# Shaping a minibinder against a carbohydrate-binding protein

The starting design is a 75-residue minibinder that lays its first strand and the following loop against a carbohydrate-binding protein from Eubacteriales. All structures and outcomes here are model predictions, so experiments might show different effects on binding.

Target: MKQPYERNGVIVEPVVVKNGDNVTITYDGLLARSGAEHVYLHIGEGSNFTNVRDIRMEKVGDKKFKATVHVAPTSETVNFCFKDCANNWDNNYGKNYVLETPYKLY

Starting design: SMDIDERIEKIIKELYGDKKVLVFINRPPGSNEPLVPVKVVVDGKPYTIELFMEKDGSALVTDEELRELLKEKIQ

Predicted starting complex, target first:
């Protein structure tokens, strides 16, 4: 499965989220390249980020961060972005990062 | 189509030559606020402009208006 956001420094596994999946997000994008010491994953359901969570990502290398989150979506998408401690956002230049979820959870 | 960061990078290159440019769209997720702070860092120096933006990340500003905004902030 191709990575939809690899050019932004965002790797997602799995790229299609099923109900009850753990999703691992690896990040070395804009905030990391800008020197952020801490990066937070901001993840919610749908474009309005319902049931939103803020998760401090683990630093796993020089300018590389990772988080694993359990996802039980109530909408067809999971949306996420990244924030540093200086209120800078990496939100895919306003579009956010979007993971598809199956409408019917088989 | 050209995303706002690419538009800004191109204008900065035209005005000031090759520079290291970073662009931050500082809209909280889920916000419906159309006037968005955009932080532009040029060779490590930060500048902020405000742009009217659609939810899809497109900016309503023309390239000529954007050029004038950047010139005003950066010189």
């Amino acid at each position: 499965m191709k990575q939809p956001y690899e050019r932004n420094g965002v790797i997602v596994e799995p790229v299609v989220v099923k109900n009850g999946d753990n999703v691992t997000i690896t990040y070395d994008g804009l905030l990391a390249r800008s020197g952020a010491e801490h990066v937070y994953l901001h993840i919610g359901e749908g474009s309005n980020f319902t049931n939103v969570r803020d998760i401090r990502m683990e630093k796993v290398g020089d300018k590389k961060f990772k988080a694993t989150v359990h996802v039980a979506p109530t909408s067809e998408t999971v949306n996420f972005c990244f924030k540093d401690c200086a209120n800078n956002w990496d939100n895919n230049y306003g579009k956010n990062y979007v993971l598809e979820t199956p409408y019917k959870l088989y | 189509s050209m995303d706002i960061d690419e538009r800004i990078e191109k204008i900065i290159k035209e005005l000031y030559g090759d520079k290291k440019v970073l662009v931050f769209i500082n809209r909280p997720p889920g916000s419906n606020e159309p006037l968005v702070p955009v932080k532009v860092v040029v060779d490590g120096k930060p500048y902020t402009i405000e742009l009217f933006m659609e939810k899809d990340g497109s900016a309503l500003v023309t390239d000529e208006e954007l050029r004038e905004l950047l010139k005003e902030k950066i010189q």

Binder L22 and F24 rest on target L30, with F24 also reaching L31 and N88. Binder I25 and R27 make backbone hydrogen bonds to target N91, while binder P29 nestles among target H42, F49, C81 and W89. Each round alters the best design so far, called the template.

## Round 1

Problem: What happens with D to P at position 5, in the first helix, plus N to L at loop position 26?

Solution: The design ranks far lower, with no reliable placement on the target. Binder D5 lay against target Y93, and binder N26 hydrogen-bonded to the backbone of target W89. Proline can strain a helix and leucine's side chain cannot hydrogen-bond, so either could be responsible.

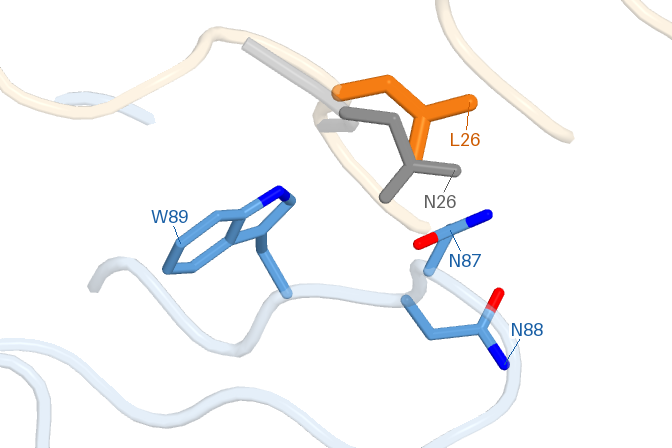
N to L at position 26 beside target N87, N88 and W89, with the old side chain gray, the new orange and target residues blue. Here and below, any dashes link polar atoms that lie close in one sampled model; the description keeps to bonds found in a majority of the models.

## Round 2

Problem: How does K to H at position 39, on the second strand, fare?

Solution: It ranks lower, and its docking becomes uncertain. The lysine hydrogen-bonded to target N88, which the shorter histidine may struggle to reach.

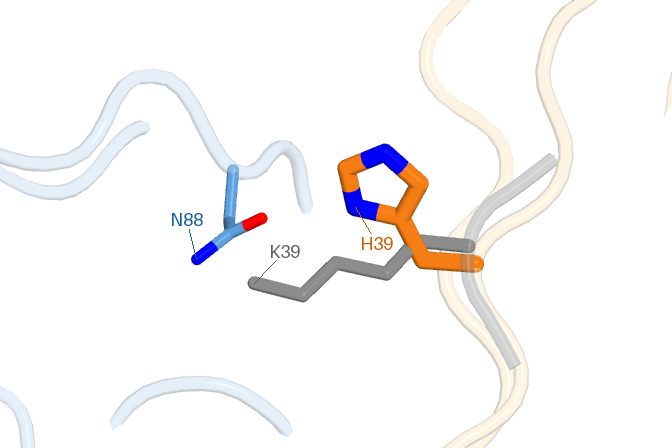
K to H at position 39, with target N88.

## Round 3

Problem: What does P to F at loop position 29 do?

Solution: The modelled interface deteriorates. Phenylalanine keeps proline's partners, target H42, F49, C81 and W89, and adds V52. Touching more is not enough; proline's compact, rigid ring probably suits this pocket better.

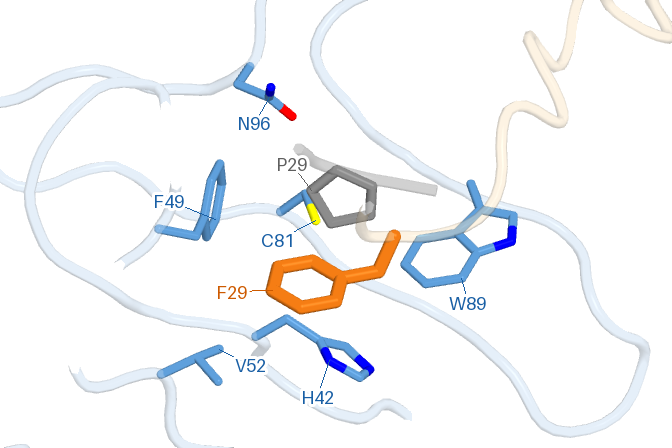
P to F at position 29 among target H42, F49, V52, C81 and W89.

## Round 4

Problem: Suppose D to N at position 3, near the chain's start, accompanies P to F at position 29?

Solution: The pair ranks lower and has no dependable pose. Neutral asparagine cannot keep binder D3's salt bridge to target K95, but the phenylalanine is already unfavorable alone, so the bridge's value stays unclear.

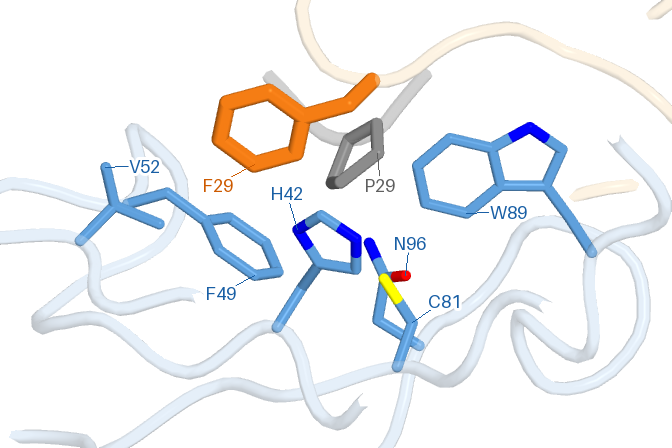
P to F at position 29, with target H42, F49, C81 and W89.

## Round 5

Problem: What comes of D to E at loop position 56?

Solution: The ranking holds about level. Either acid only grazes target K95. Binder L22 gains contact with target S34, but the template stays.

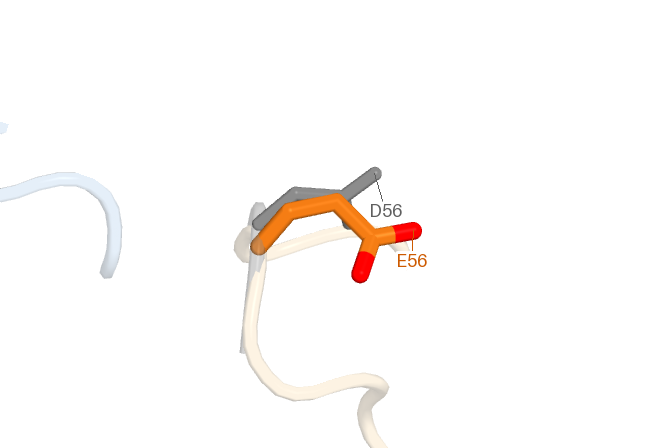
D to E at position 56, with no target residue near enough to draw.

## Round 6

Problem: Does I to L at position 25, on the first strand, matter?

Solution: The modelled interface improves, making this the template. Leucine keeps the backbone hydrogen bond to target N91 and the packing on Y93. Binder V23 now packs on target Y93 and bonds to it through the backbone, while binder L22 reaches target S34. Moving the side chain's branch outward may let the strand settle closer.

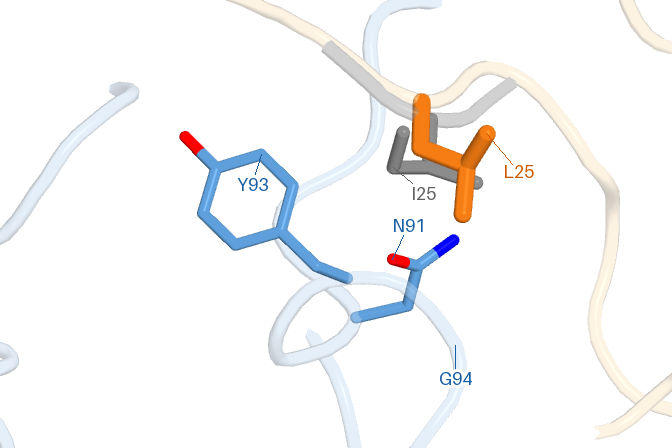
I to L at position 25, with target N91, Y93 and G94.

## Round 7

Problem: Where does K to E at position 39 leave the design?

Solution: Lower in the ranking. In this template the lysine merely brushes target N88, as does glutamate, so contacts do not explain the loss. Both this and the histidine result could reflect a preference for positive charge.

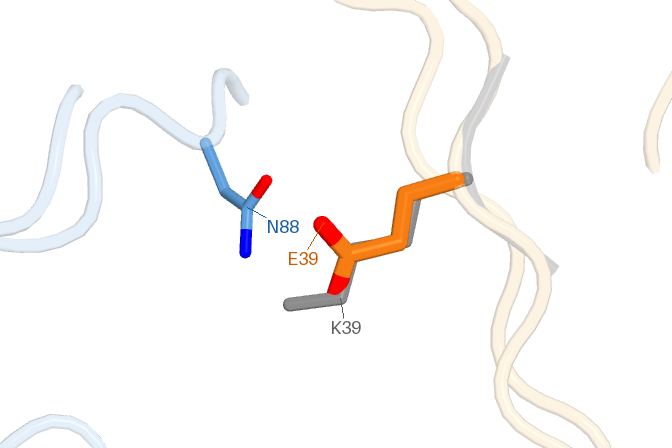
K to E at position 39, with target N88.

## Round 8

Problem: What follows from R to I at loop position 27?

Solution: The modelled interface deteriorates sharply. The backbone hydrogen bond to target N91 disappears, and binder P28 loses its packing on target W89. Isoleucine branches next to the backbone and may bend the loop out of position.

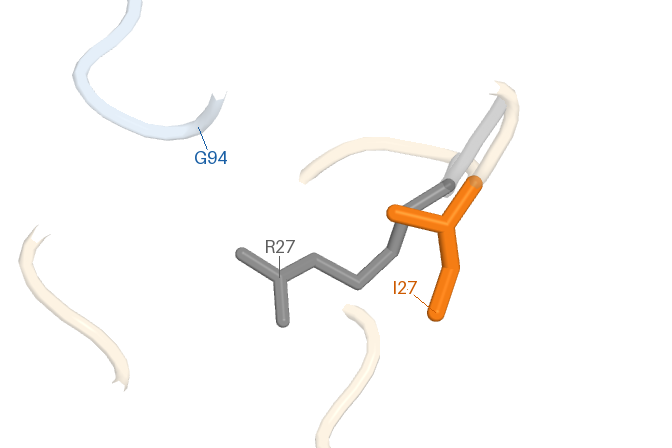
R to I at position 27, with target G94.

## Round 9

Problem: How about F to Y at strand position 24, with G to T at loop position 57?

Solution: Together they rank lower. Tyrosine still lies against target L30, L31 and N88, but hydrogen-bonds to S34 instead of packing on it. Threonine loses glycine's faint touch with target Y93 and G94. A hydroxyl beside leucines or a stiffer loop could each be the cost.

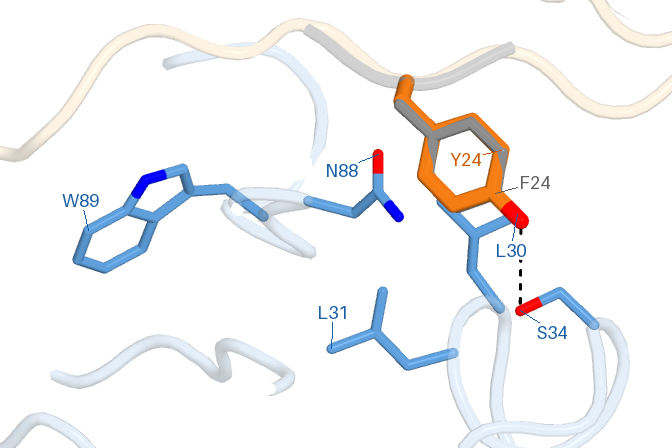
F to Y at position 24, with target L30, L31, S34 and N88.

## Round 10

Problem: And F to I at position 24, with N to A at position 26?

Solution: The ranking falls steeply, and no trustworthy pose emerges. Isoleucine lacks the broad ring that covered target L30, L31, S34 and N88. Alanine cannot supply asparagine's hydrogen bonds to target N88 and W89. Either loss may matter.

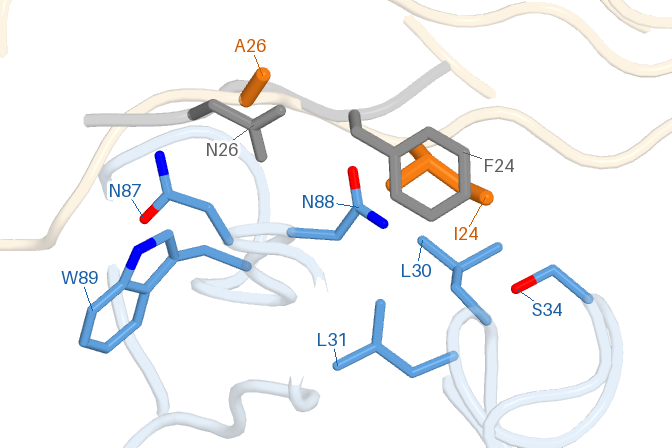
F to I at position 24 and N to A at position 26, with target L30, L31, N88 and W89.

## Round 11

Problem: What is the effect of P to M at loop position 28?

Solution: The modelled interface is about as good, and the template stands. Methionine only skims target W89, where proline packed. Binder N26 takes up packing there and yields its hydrogen bond with target N88 to binder K39, perhaps evening things out.

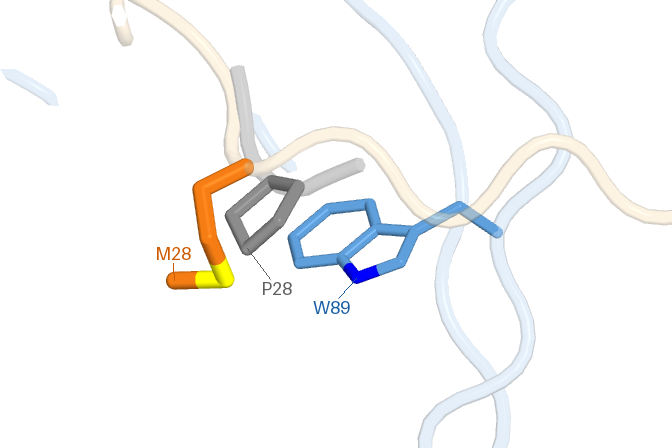
P to M at position 28, with target W89.

## Round 12

Problem: What about L to W at position 25?

Solution: The design ranks much lower and cannot be placed with confidence. Leucine fitted against target Y93 while its backbone bonded to N91. Tryptophan is probably too bulky to allow that approach.

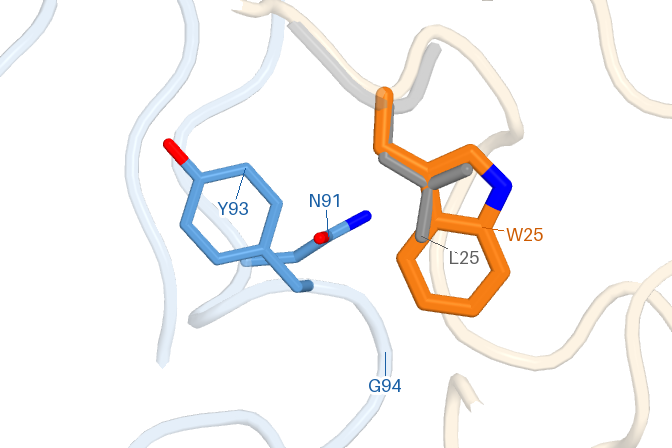
L to W at position 25, with target N91, Y93 and G94.

## Round 13

Problem: How do N to E at position 26 and P to V at position 29 fare together?

Solution: The modelled interface deteriorates greatly, leaving the pose uncertain. Glutamate's side chain cannot donate a hydrogen bond to target W89's backbone, and valine lacks the ring that sat among target H42, F49, C81 and W89. Their effects cannot be separated.

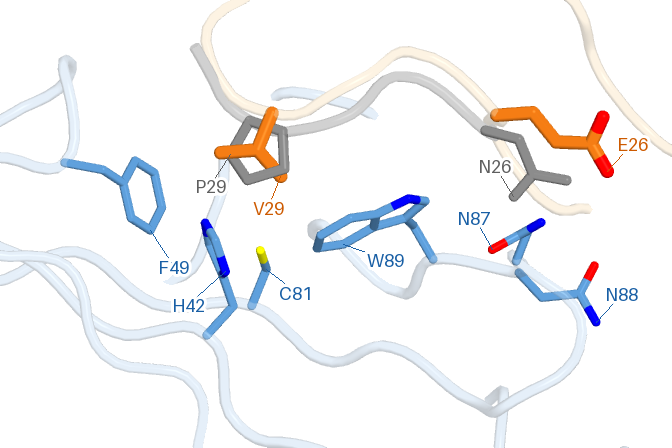
N to E at position 26 and P to V at position 29, with target H42, F49, C81, N88 and W89.

## Round 14

Problem: What does D to N at position 5, in the first helix, bring?

Solution: It ranks higher and becomes the template. Both residues pack on target Y93, so contacts alone give no reason. A neutral amide may sit more comfortably than a negative charge beside that aromatic ring.

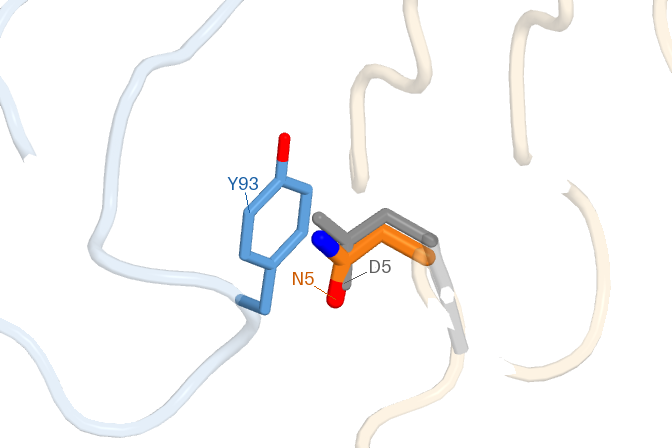
D to N at position 5, with target Y93.

## Round 15

Problem: What results from N to D at loop position 32?

Solution: The ranking hardly moves, and the template is retained. Neither residue keeps contact with the target, which may explain why the charge is tolerated.

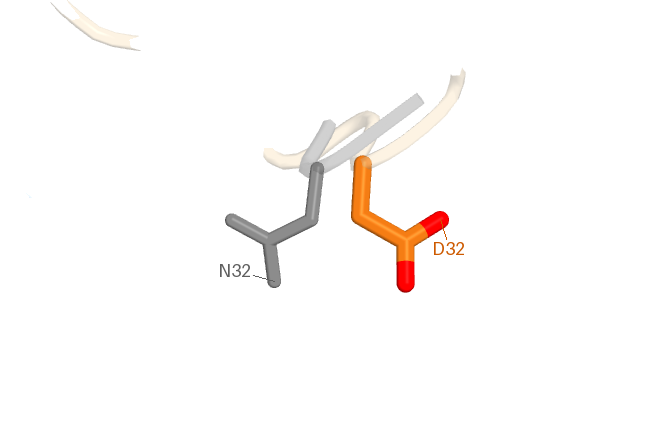
N to D at position 32, with no target residue close enough to show.

## Round 16

Problem: Suppose the loop takes N to W at position 26 and P to W at position 28?

Solution: This ranks far lower, without a credible docking. Binder N26 bonded to target N88 and W89, and binder P28 leaned on target W89. Two large rings plausibly crowd the loop, though one might suffice.

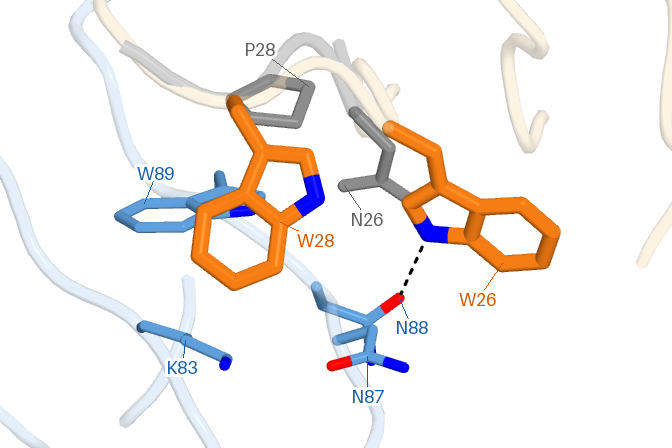
N to W at position 26 and P to W at position 28, with target K83, N87, N88 and W89.

## Round 17

Problem: What happens on the strands with V to Y at position 23 and K to N at position 39?

Solution: The modelled interface deteriorates severely, and placement becomes unreliable. Tyrosine may be too large where valine packed and backbone-bonded to target Y93. Asparagine also removes the positive charge near target N88, so the cause is unresolved.

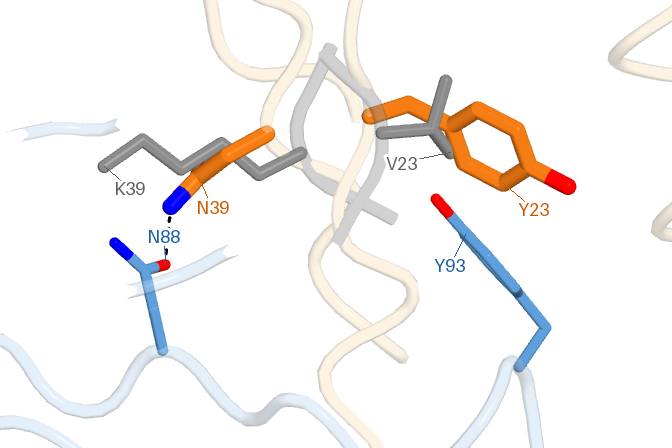
V to Y at position 23 and K to N at position 39, with target N88 and Y93.

## Round 18

Problem: How do E to K at position 9, in the first helix, and L to I at position 69, in the second, fare?

Solution: The pair ranks higher and is carried forward. Neither position steadily touches the target, before or after, yet binder N5 gains a hydrogen bond to target Y93. A small shift within the binder could account for this, but neither substitution can be credited alone.

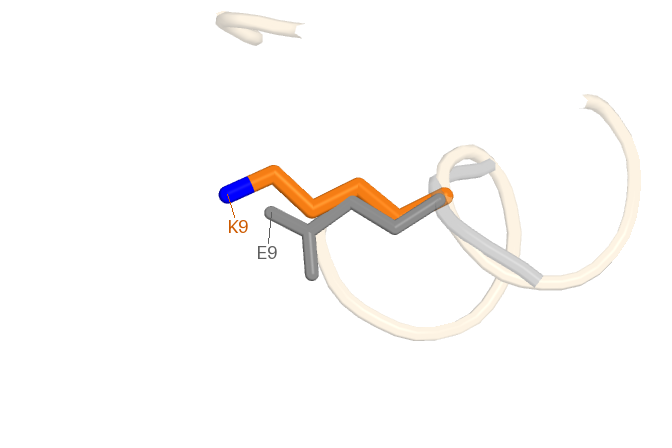
E to K at position 9, with no target residue within drawing range.

## Round 19

Problem: What does N to D at position 32 do on this template?

Solution: The modelled interface is essentially unchanged. Both side chains again lack lasting target contact, and asparagine stays.

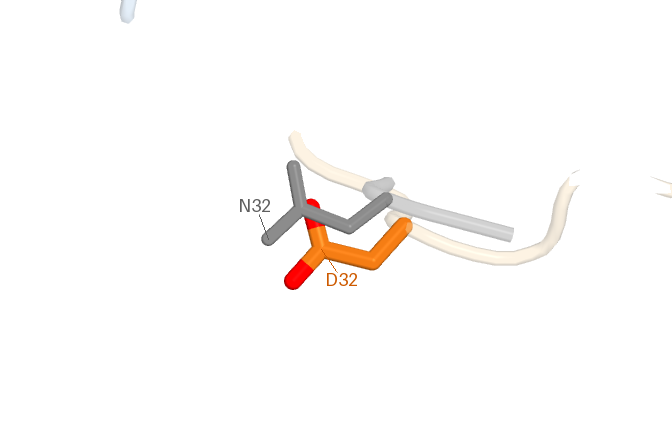
N to D at position 32, with no target residue near enough to appear.

## The resulting design

The best design, from round 18, ranks far higher than the start and has a confidently predicted interface. It carries D to N at position 5, E to K at position 9, I to L at position 25 and L to I at position 69.

Final design: SMDINERIKKIIKELYGDKKVLVFLNRPPGSNEPLVPVKVVVDGKPYTIELFMEKDGSALVTDEELREILKEKIQ

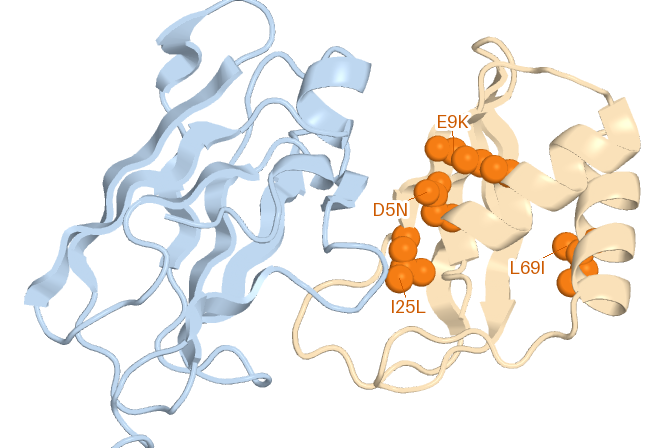
The whole final complex, with the target pale blue, the binder pale orange and side chains that differ from the start as orange spheres.

## What this target wants

The predictions favor an interface carried by binder positions 22 to 29. Hydrophobic L22 and F24 cover the patch around target L30. Modestly sized V23 and L25 lie against target Y93, joined by neutral N5 from the helix, and the backbone at 23, 25 and 27 bonds to target Y93 and N91. Binder N26 offers a small amide to target N88 and W89, though it is only ever replaced alongside another substitution. Compact P29 fills the pocket of target H42, F49, C81 and W89.

The models also prefer lysine at binder position 39, and tolerate the substitutions tried alone at 28, 32 and 56. They argue against large aromatics at 25 or 29, isoleucine at 27, and changes likely to pull this strand and loop away from the target.